Engineer: The target is a hemerythrin-like domain-containing protein from Bacteroidota, possibly just one domain of it. The binder is a nanobody, numbered sequentially rather than by an antibody scheme.

Target: MNRTPIRRHPSLVALSKDHHFGLLLCWKIRTGFNRGISPGRMQNYVQYYFSEHLFDHFAWEERMVFTLLDEQDPLIKKALSQHRKLRKLYNQLESKPEKCEVSLGLIEELLENHIRFEERELFNHIQEVCSEAALDKLGNEINNEHISFKDEWNDVFWDKKK

Starting nanobody: QVQLVESGGGLVQAEGSLRLSCLVSGDLFSDNAVGWYRQAPGKQREFVARIYGTSKTFYADSVRGRFTISKDNSKKTLYLQMGSLQPEDTAVYYCRLQAFDSYWGQGTQVTVSS

This is the structural model for those sequences.
Amino acid sequence: MNRTPIRRHPSLVALSKDHHFGLLLCWKIRTGFNRGISPGRMQNYVQYYFSEHLFDHFAWEERMVFTLLDEQDPLIKKALSQHRKLRKLYNQLESKPEKCEVSLGLIEELLENHIRFEERELFNHIQEVCSEAALDKLGNEINNEHISFKDEWNDVFWDKKK
Amino acid sequence: QVQLVESGGGLVQAEGSLRLSCLVSGDLFSDNAVGWYRQAPGKQREFVARIYGTSKTFYADSVRGRFTISKDNSKKTLYLQMGSLQPEDTAVYYCRLQAFDSYWGQGTQVTVSS
């Protein structure tokens, strides 16, 4: 598919950097499956990542970014739907341990699709249609409130040394 | 440098069978996830099946029991055996290799007539 470099407006750069960690999570899950890592080790990391970072990232987007467009905008509806599905899959990961591998596979697939949708469609659209003043205001708010993810996880099952 | 070339698509009657192949160049095939996706006209592309470097497989619910994914590392070829085909299986089928980045084939058309 599409591997074209994306020129990101400065106001959205911090969120695009967050998305890199999300794609890295997807790669870590795939690497776990490729190496036969126990599902529980992968589940523990996914729960850490969601609780320490992803849910705050979603809430920030819903409050500050998605409100830049009409709530009836199809791209906003799609983004919100994907956020809801990911939250549901996370709850399933916790509540149905017998389905751990299925839940991990669905999370990996949906999260990657969601991030690429936001980067390639939604954020590009926002940059094209929102005024520079609105984007500058968003950039100021990100600078004041957004906290970058710090990954302090010790069980680096994706590392070649284990 | 990674190229994926699908083959085996075509027209088949309902309840028929078809086998897709995907030849993958380069060194990434054996240790990475490879899979099949499909896109019907007017719909978003959807996941069909995936096989990991350990040969563990994962299927979409809509195809479980009917489709079988497999691979041959020595031939760098991914397969999809499709059985009990229905008209709703009509789509362009894409091969995907998932390292950190994804690599896609150009697609092969599968058309299932009623």
């Amino acid at each position: 598919m599409n591997r074209t470099p994306i020129r990101r407006h400065p106001s959205l750069v911090a969120l695009s950097k967050d998305h890199h960690f999300g794609l890295l999570l997807c790669w870590k899950i795939r690497t776990g499956f490729n190496r036969g890592i126990s599902p529980g080790r992968m589940q523990n990391y996914v729960q850490y990542y969601f609780s320490e970072h992803l849910f705050d990232h979603f809430a920030w987007e819903e409050r500050m970014v998605f409100t830049l467009l009409d709530e009836q905008d199809p791209l906003i509806k799609k983004a919100l739907s994907q956020h809801r599905k990911l939250r549901k899959l996370y709850n399933q990961l916790e509540s149905k341990p017998e389905k751990c591998e299925v839940s991990l596979g669905l999370i990996e697939e949906l999260l990657e699709n969601h991030i690429r949708f936001e980067e390639r469609e939604l954020f590009n659209h926002i940059q094209e249609v929102c005024s520079e003043a609105a984007l500058d205001k968003l950039g100021n708010e990100i600078n004041n409130e957004h906290i970058s993810f710090k990954d302090e996880w010790n069980d680096v099952f994706w590392d070649k040394k284990k | 440098q990674v190229q994926l070339v699908e083959s085996g698509g075509g027209l088949v009657q309902a309840e028929g069978s078809l086998r897709l192949s995907c030849l993958v160049s380069g060194d990434l095939f054996s240790d990475n996830a490879v899979g099949w996706y499909r896109q019907a006209p007017g719909k978003q592309r959807e996941f069909v099946a995936r096989i990991y470097g350990t040969s563990k497989t994962f299927y979409a619910d809509s195809v479980r029991g009917r489709f079988t994914i497999s691979k041959d590392n020595s031939k760098k070829t991914l397969y999809l055996q499709m059985g009990s085909l229905q008209p709703e299986d009509t789509a362009v089928y894409y091969c995907r290799l998932q390292a950190f980045d994804s690599y896609w084939g150009q697609g092969t058309q599968v058309t299932v007539s009623s």

Where is the site?

Analyst: Mostly on two helical stretches of the target. One carries R30, F33 and N34; the other mixes V102, G105 and L106 with acidic E101, E108, E109 and E112. All structures here are computed, so every effect on binding is a prediction, not a measurement.

Engineer: The first mutant has D31E, F58L and F100V. In CDR1, D31's backbone hydrogen-bonds to target N34. In CDR2, F58 rests on V102 and G105, and in CDR3, F100 lies against L24 and W27.

Analyst: Predicted binding is stronger, making this the working design. L58 keeps both contacts and adds L106, while E31 only grazes N34 and V100 has no stable partner. Binder A33 now meets R30, though Q98 and A99 lose hydrogen bonds. Leucine may fit the nonpolar patch better, but the three swaps share the credit.

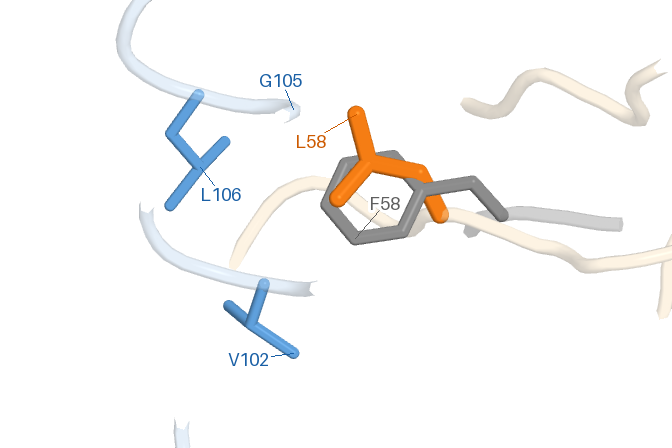
F58L beside target V102, G105 and L106, with the old side chain gray, the new one orange and the target's residues blue. Here and below, any dashes link polar atoms that lie close in one sampled model; the description keeps to bonds found in a majority of the models.

Engineer: What about R50G, Y52M and K56S in CDR2? R50 forms salt bridges with target E108 and E109, Y52 leans on R30 and F33, and K56 pairs with E101.

Analyst: They are predicted to diminish binding sharply, and no reliable pose emerges. Removing two positive charges opposite an acidic helix, plus an aromatic ring, probably costs too much.

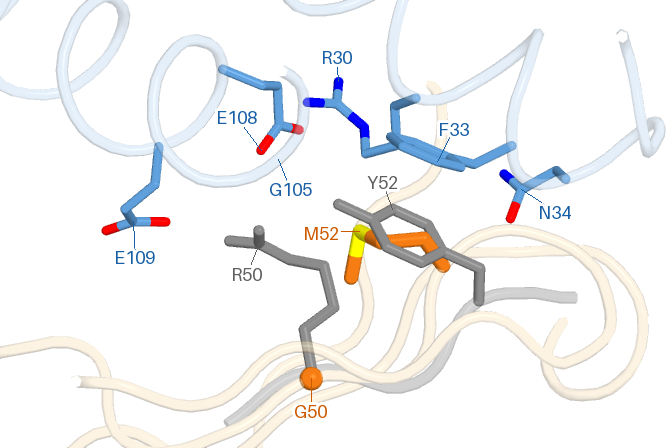
Y52M and R50G overlaid on the earlier pose, near target R30, F33, E108 and E109.

Engineer: Y52S with Y59I? Besides Y52's contacts with R30 and F33, this involves CDR2's Y59, which brushes target L106.

Analyst: Predicted binding is much weaker, with the placement uncertain. Serine is likely too small to cover the surface the ring does.

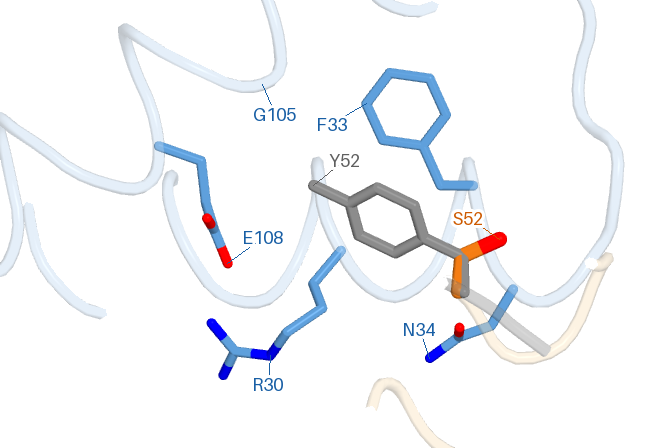
Y52S overlaid on the earlier pose, near target R30, F33 and N34.

Engineer: Consider Y52K, T54I and K56L. Y52 meets R30 and F33, and K56 meets E101. Between them, T54 hydrogen-bonds to target F33's backbone and touches N34 and R35.

Analyst: These are predicted to impair binding severely, leaving no trustworthy pose. Isoleucine lacks the hydroxyl, leucine lacks the charge, and lysine may be repelled by R30.

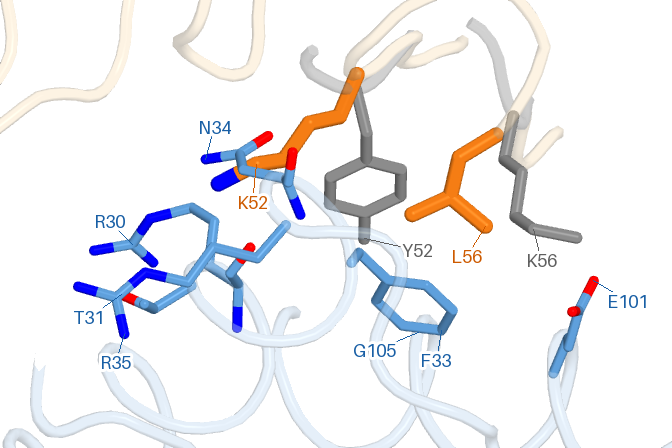
Y52K and K56L overlaid on the earlier pose, near target R30, F33 and E101.

Engineer: N32S and L58I? CDR1's N32 grazes target N34, and L58 covers V102, G105 and L106.

Analyst: Predicted binding is greatly reduced. S32 still grazes N34, and I58 holds G105 and L106 but loses V102. Branching nearer the backbone may spoil the fit, though so small a contact change hardly explains the drop.

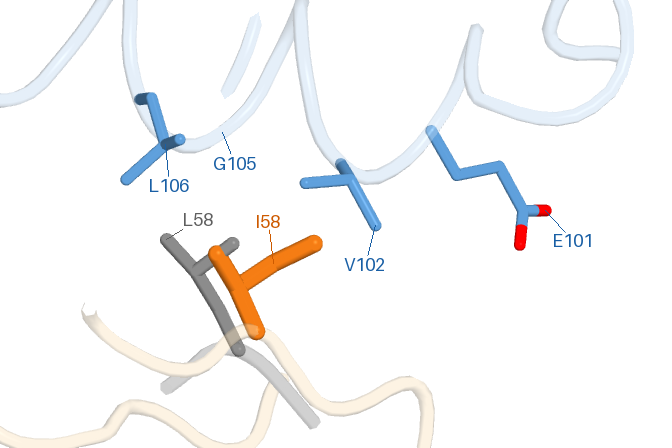
L58I beside target V102, G105 and L106.

Engineer: Y52I and L58P, replacing the ring against R30 and F33 and the leucine over V102, G105 and L106?

Analyst: Predicted binding is far weaker, and the pose is unresolved. Isoleucine has no flat face to offer, and proline could distort the binder's strand.

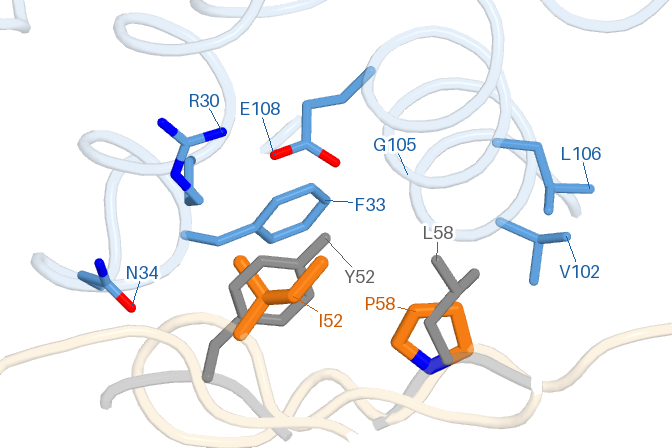
Y52I and L58P overlaid on the earlier pose, near target R30, F33, V102 and L106.

Engineer: N32D, Y52E and L58Y? That changes the light touch on N34 and those same two packing contacts.

Analyst: The mutant is predicted to diminish binding heavily and has no dependable placement. Added negative charge may suit this acid-rich site poorly, and tyrosine may crowd G105.

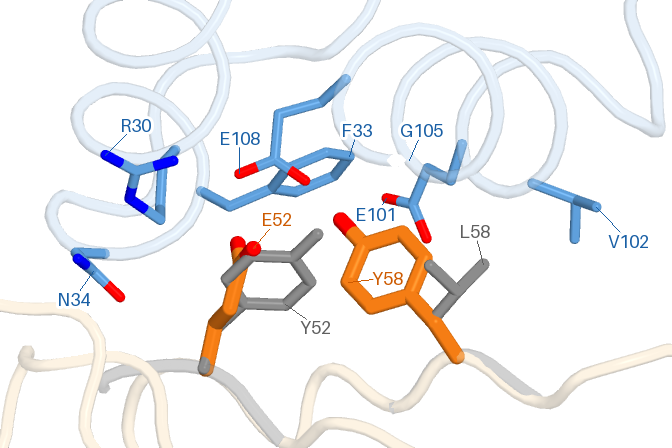
Y52E and L58Y overlaid on the earlier pose, near target R30, F33, V102 and G105.

Engineer: G53Q, T54S and L58I? G53's backbone hydrogen-bonds to target N34, T54 bonds to F33's backbone, and L58 sits on the V102 patch.

Analyst: Predicted binding is much reduced. Q53 keeps its bond and also presses against N34. S54 keeps the F33 bond and makes a backbone-to-backbone one with N34. I58 touches E101 and G105, losing V102 and L106. Both isoleucine mutants lose V102, which casts suspicion there, but replacing glycine could also strain the loop.

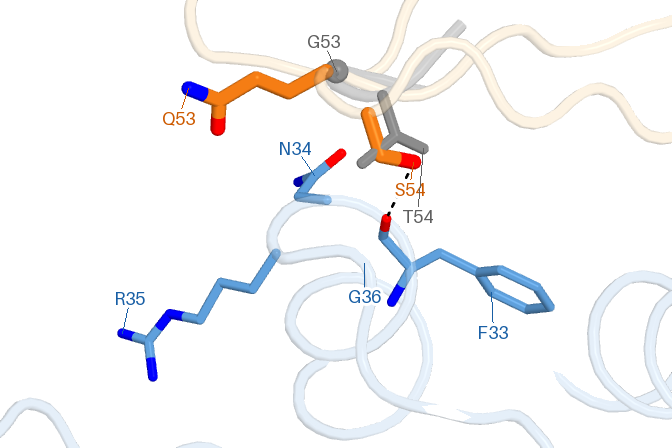
T54S and G53Q beside target F33, N34 and R35.

Engineer: K56Y, Y59I and Q98L? K56 pairs with E101, Y59 skims L106, and CDR3's Q98 lies against target R30.

Analyst: Together they are predicted to impair binding greatly, with no convincing pose. Losing the salt bridge is one plausible cause, and losing a polar neighbor for R30 is another.

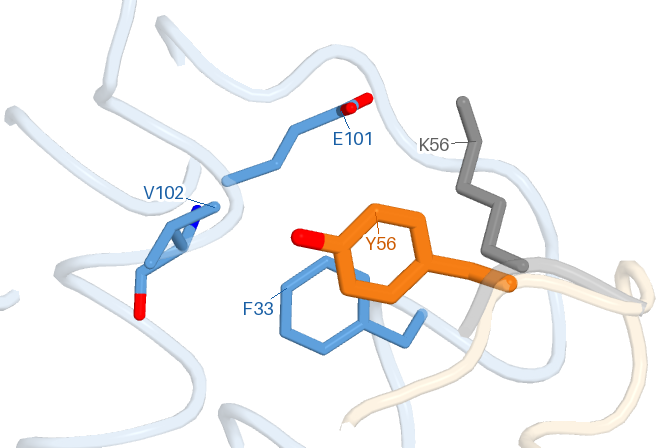
K56Y near target F33, E101 and V102.

Engineer: Y52M, K56H and L58A, at the contacts with F33, E101 and V102 respectively?

Analyst: Predicted binding is far weaker, and the placement is doubtful. Histidine is short and mostly neutral, while alanine has little reach, so several contacts probably go at once.

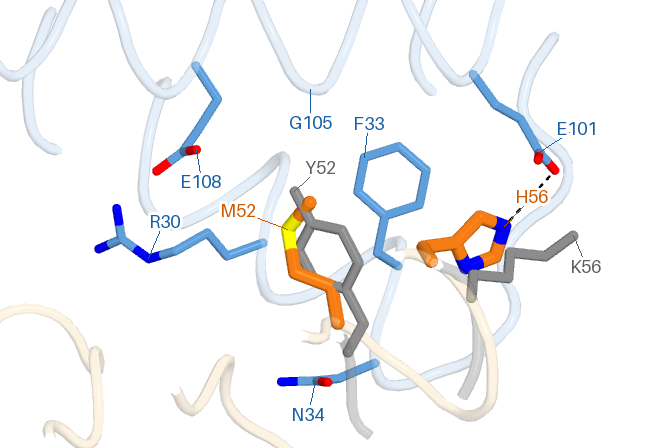
Y52M and K56H near target R30, F33 and E101.

Engineer: N32G and Y52L? N32 has only its slight contact with N34, and Y52 has R30 and F33.

Analyst: Predicted binding is sharply reduced, without a settled pose. Nonpolar bulk alone may not replace the ring, although glycine could also loosen CDR1.

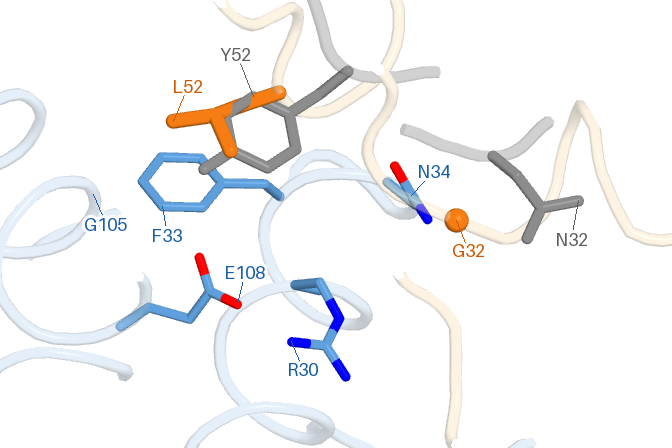
Y52L and N32G near target R30, F33 and N34.

Engineer: Y52E with Q98Y, where both old residues touch target R30?

Analyst: This pair is predicted to diminish binding steeply, and no pose is reliable. Glutamate could in principle pair with R30, but apparently neither that nor a ring at 98 compensates.

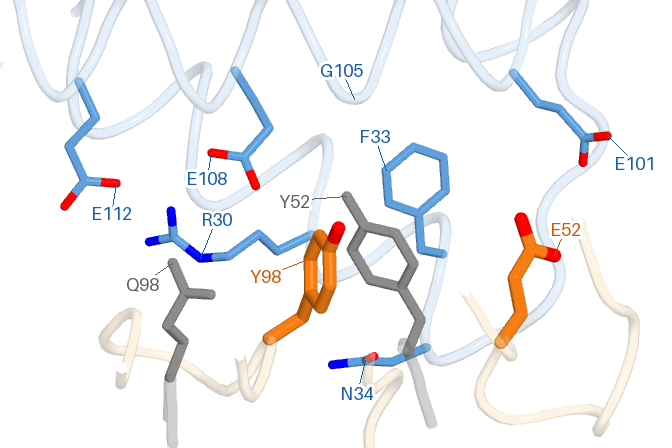
Y52E and Q98Y near target R30, F33 and E108.

Engineer: Y52D and T54V? Y52 rests on target F33, and T54 bonds to its backbone.

Analyst: Predicted binding is much weaker, with the orientation unclear. Valine mimics threonine's shape without its hydroxyl, so both holds on F33 are probably lost.

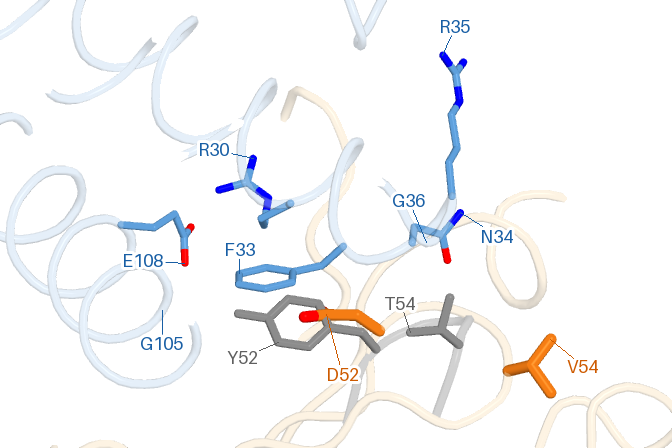
Y52D and T54V near target R30, F33 and N34.

Engineer: L58N and Y59F? L58 covers V102, G105 and L106, and Y59 just reaches L106.

Analyst: They are predicted to impair binding severely, and the pose becomes uncertain. Polar asparagine on a nonpolar patch seems the likelier cause, since Y59F removes only a hydroxyl.

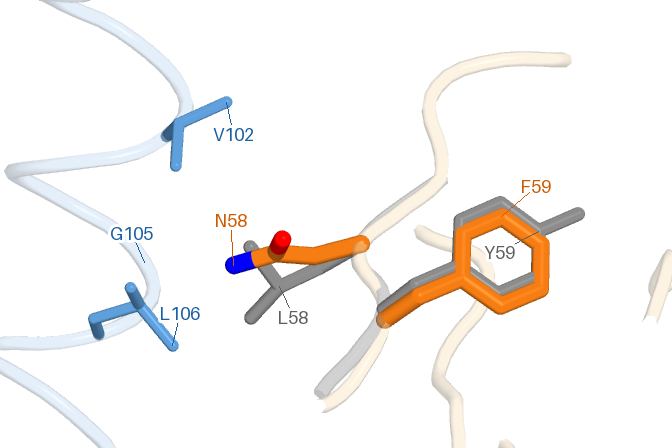
L58N and Y59F overlaid on the earlier pose, near target V102, G105 and L106.

Engineer: Y59L and R96G? Y59 skims L106, and CDR3's R96 forms a salt bridge with target E112.

Analyst: Predicted binding is greatly reduced. Neither new residue keeps a stable contact. Binder E31 gains a backbone bond to N34 and V100 reaches W27, while A33 leaves R30. The missing salt bridge is the likeliest reason.

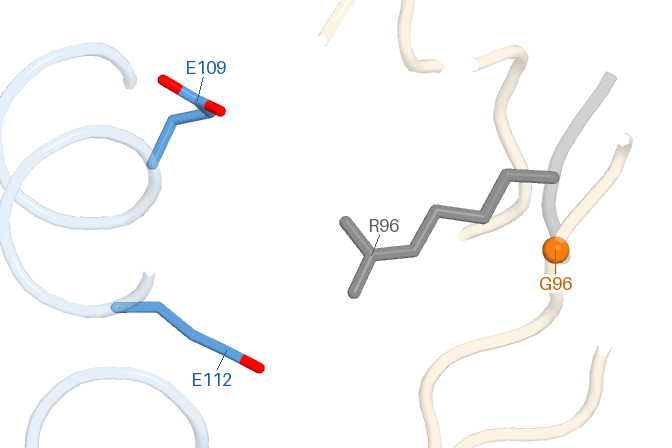
R96G near target E109 and E112.

Engineer: E31D and T54S? E31 grazes N34, while T54 bonds to F33's backbone and touches N34 and R35.

Analyst: These are predicted to improve binding, so this becomes the working design. D31, the original residue, still only grazes N34. S54 keeps the F33 bond and adds a backbone-to-backbone bond with N34, and binder A33's backbone also bonds to N34. Dropping a methyl may let the loop settle closer, though neither swap appears alone. The earlier loss with T54S now looks more attributable to G53Q or L58I.

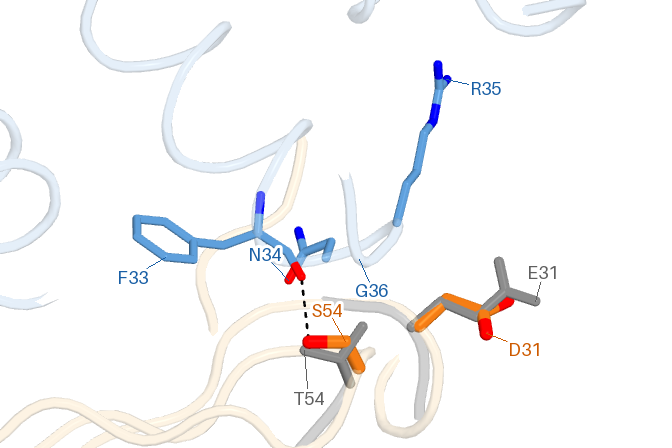
T54S and E31D near target F33, N34 and R35.

Engineer: D31N, Y52R and L58R? D31 brushes N34, Y52 now touches R30, F33 and N34, and L58 holds its nonpolar patch.

Analyst: Predicted binding is far weaker, with no credible placement. Positive charge apparently needs the right location: these arginines would face target R30 and a nonpolar surface.

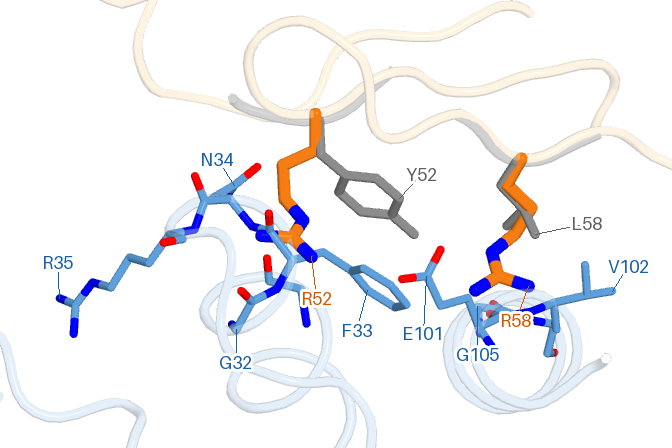
L58R and Y52R overlaid on the earlier pose, near target R30, F33, V102 and L106.

Engineer: N32G, Y52R and G53N? All three old residues touch target N34, G53 through a backbone hydrogen bond.

Analyst: They are predicted to diminish binding markedly, leaving the pose unresolved. Losing the ring again is a likely cause, and asparagine may hinder the turn at 53.

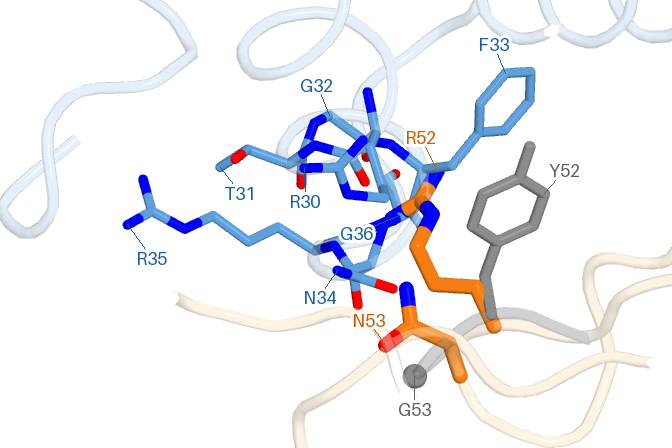
Y52R and G53N overlaid on the earlier pose, near target R30, F33 and N34.

Engineer: Which design comes out best overall?

Analyst: The working design, which differs from the start by T54S, F58L and F100V. Its predicted binding is much stronger than the start's, and its modeled interface is confident.

Final nanobody: QVQLVESGGGLVQAEGSLRLSCLVSGDLFSDNAVGWYRQAPGKQREFVARIYGSSKTLYADSVRGRFTISKDNSKKTLYLQMGSLQPEDTAVYYCRLQAVDSYWGQGTQVTVSS

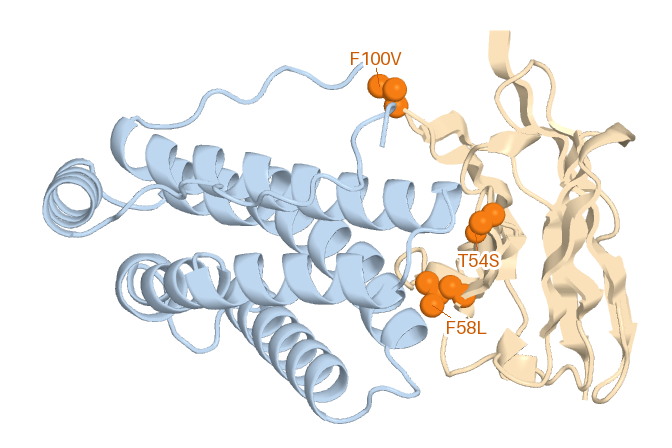
The whole final complex, with the target pale blue, the binder pale orange and side chains that differ from the start as orange spheres.

Engineer: So what does this target want from a binder?

Analyst: The predictions favor tyrosine at binder position 52, against target R30, F33 and N34. Every mutant replacing it loses a reliable pose, though each carries other swaps and none puts phenylalanine or tryptophan there. They favor glycine at 53 and a small hydroxyl side chain at 54, with backbone bonds to N34, and leucine at 58 over V102, G105 and L106.

The acidic helix suits positive partners: binder R50 for E108 and E109, K56 for E101, and R96 for E112. Framework Y37 and F47 also meet E109, Q44 bonds to K78, and A33 and Q98 rest on R30. A ring at 100 appears dispensable. The predictions argue against removing those positive charges, replacing Y52, or putting isoleucine, proline, or very small, polar or charged residues at 58.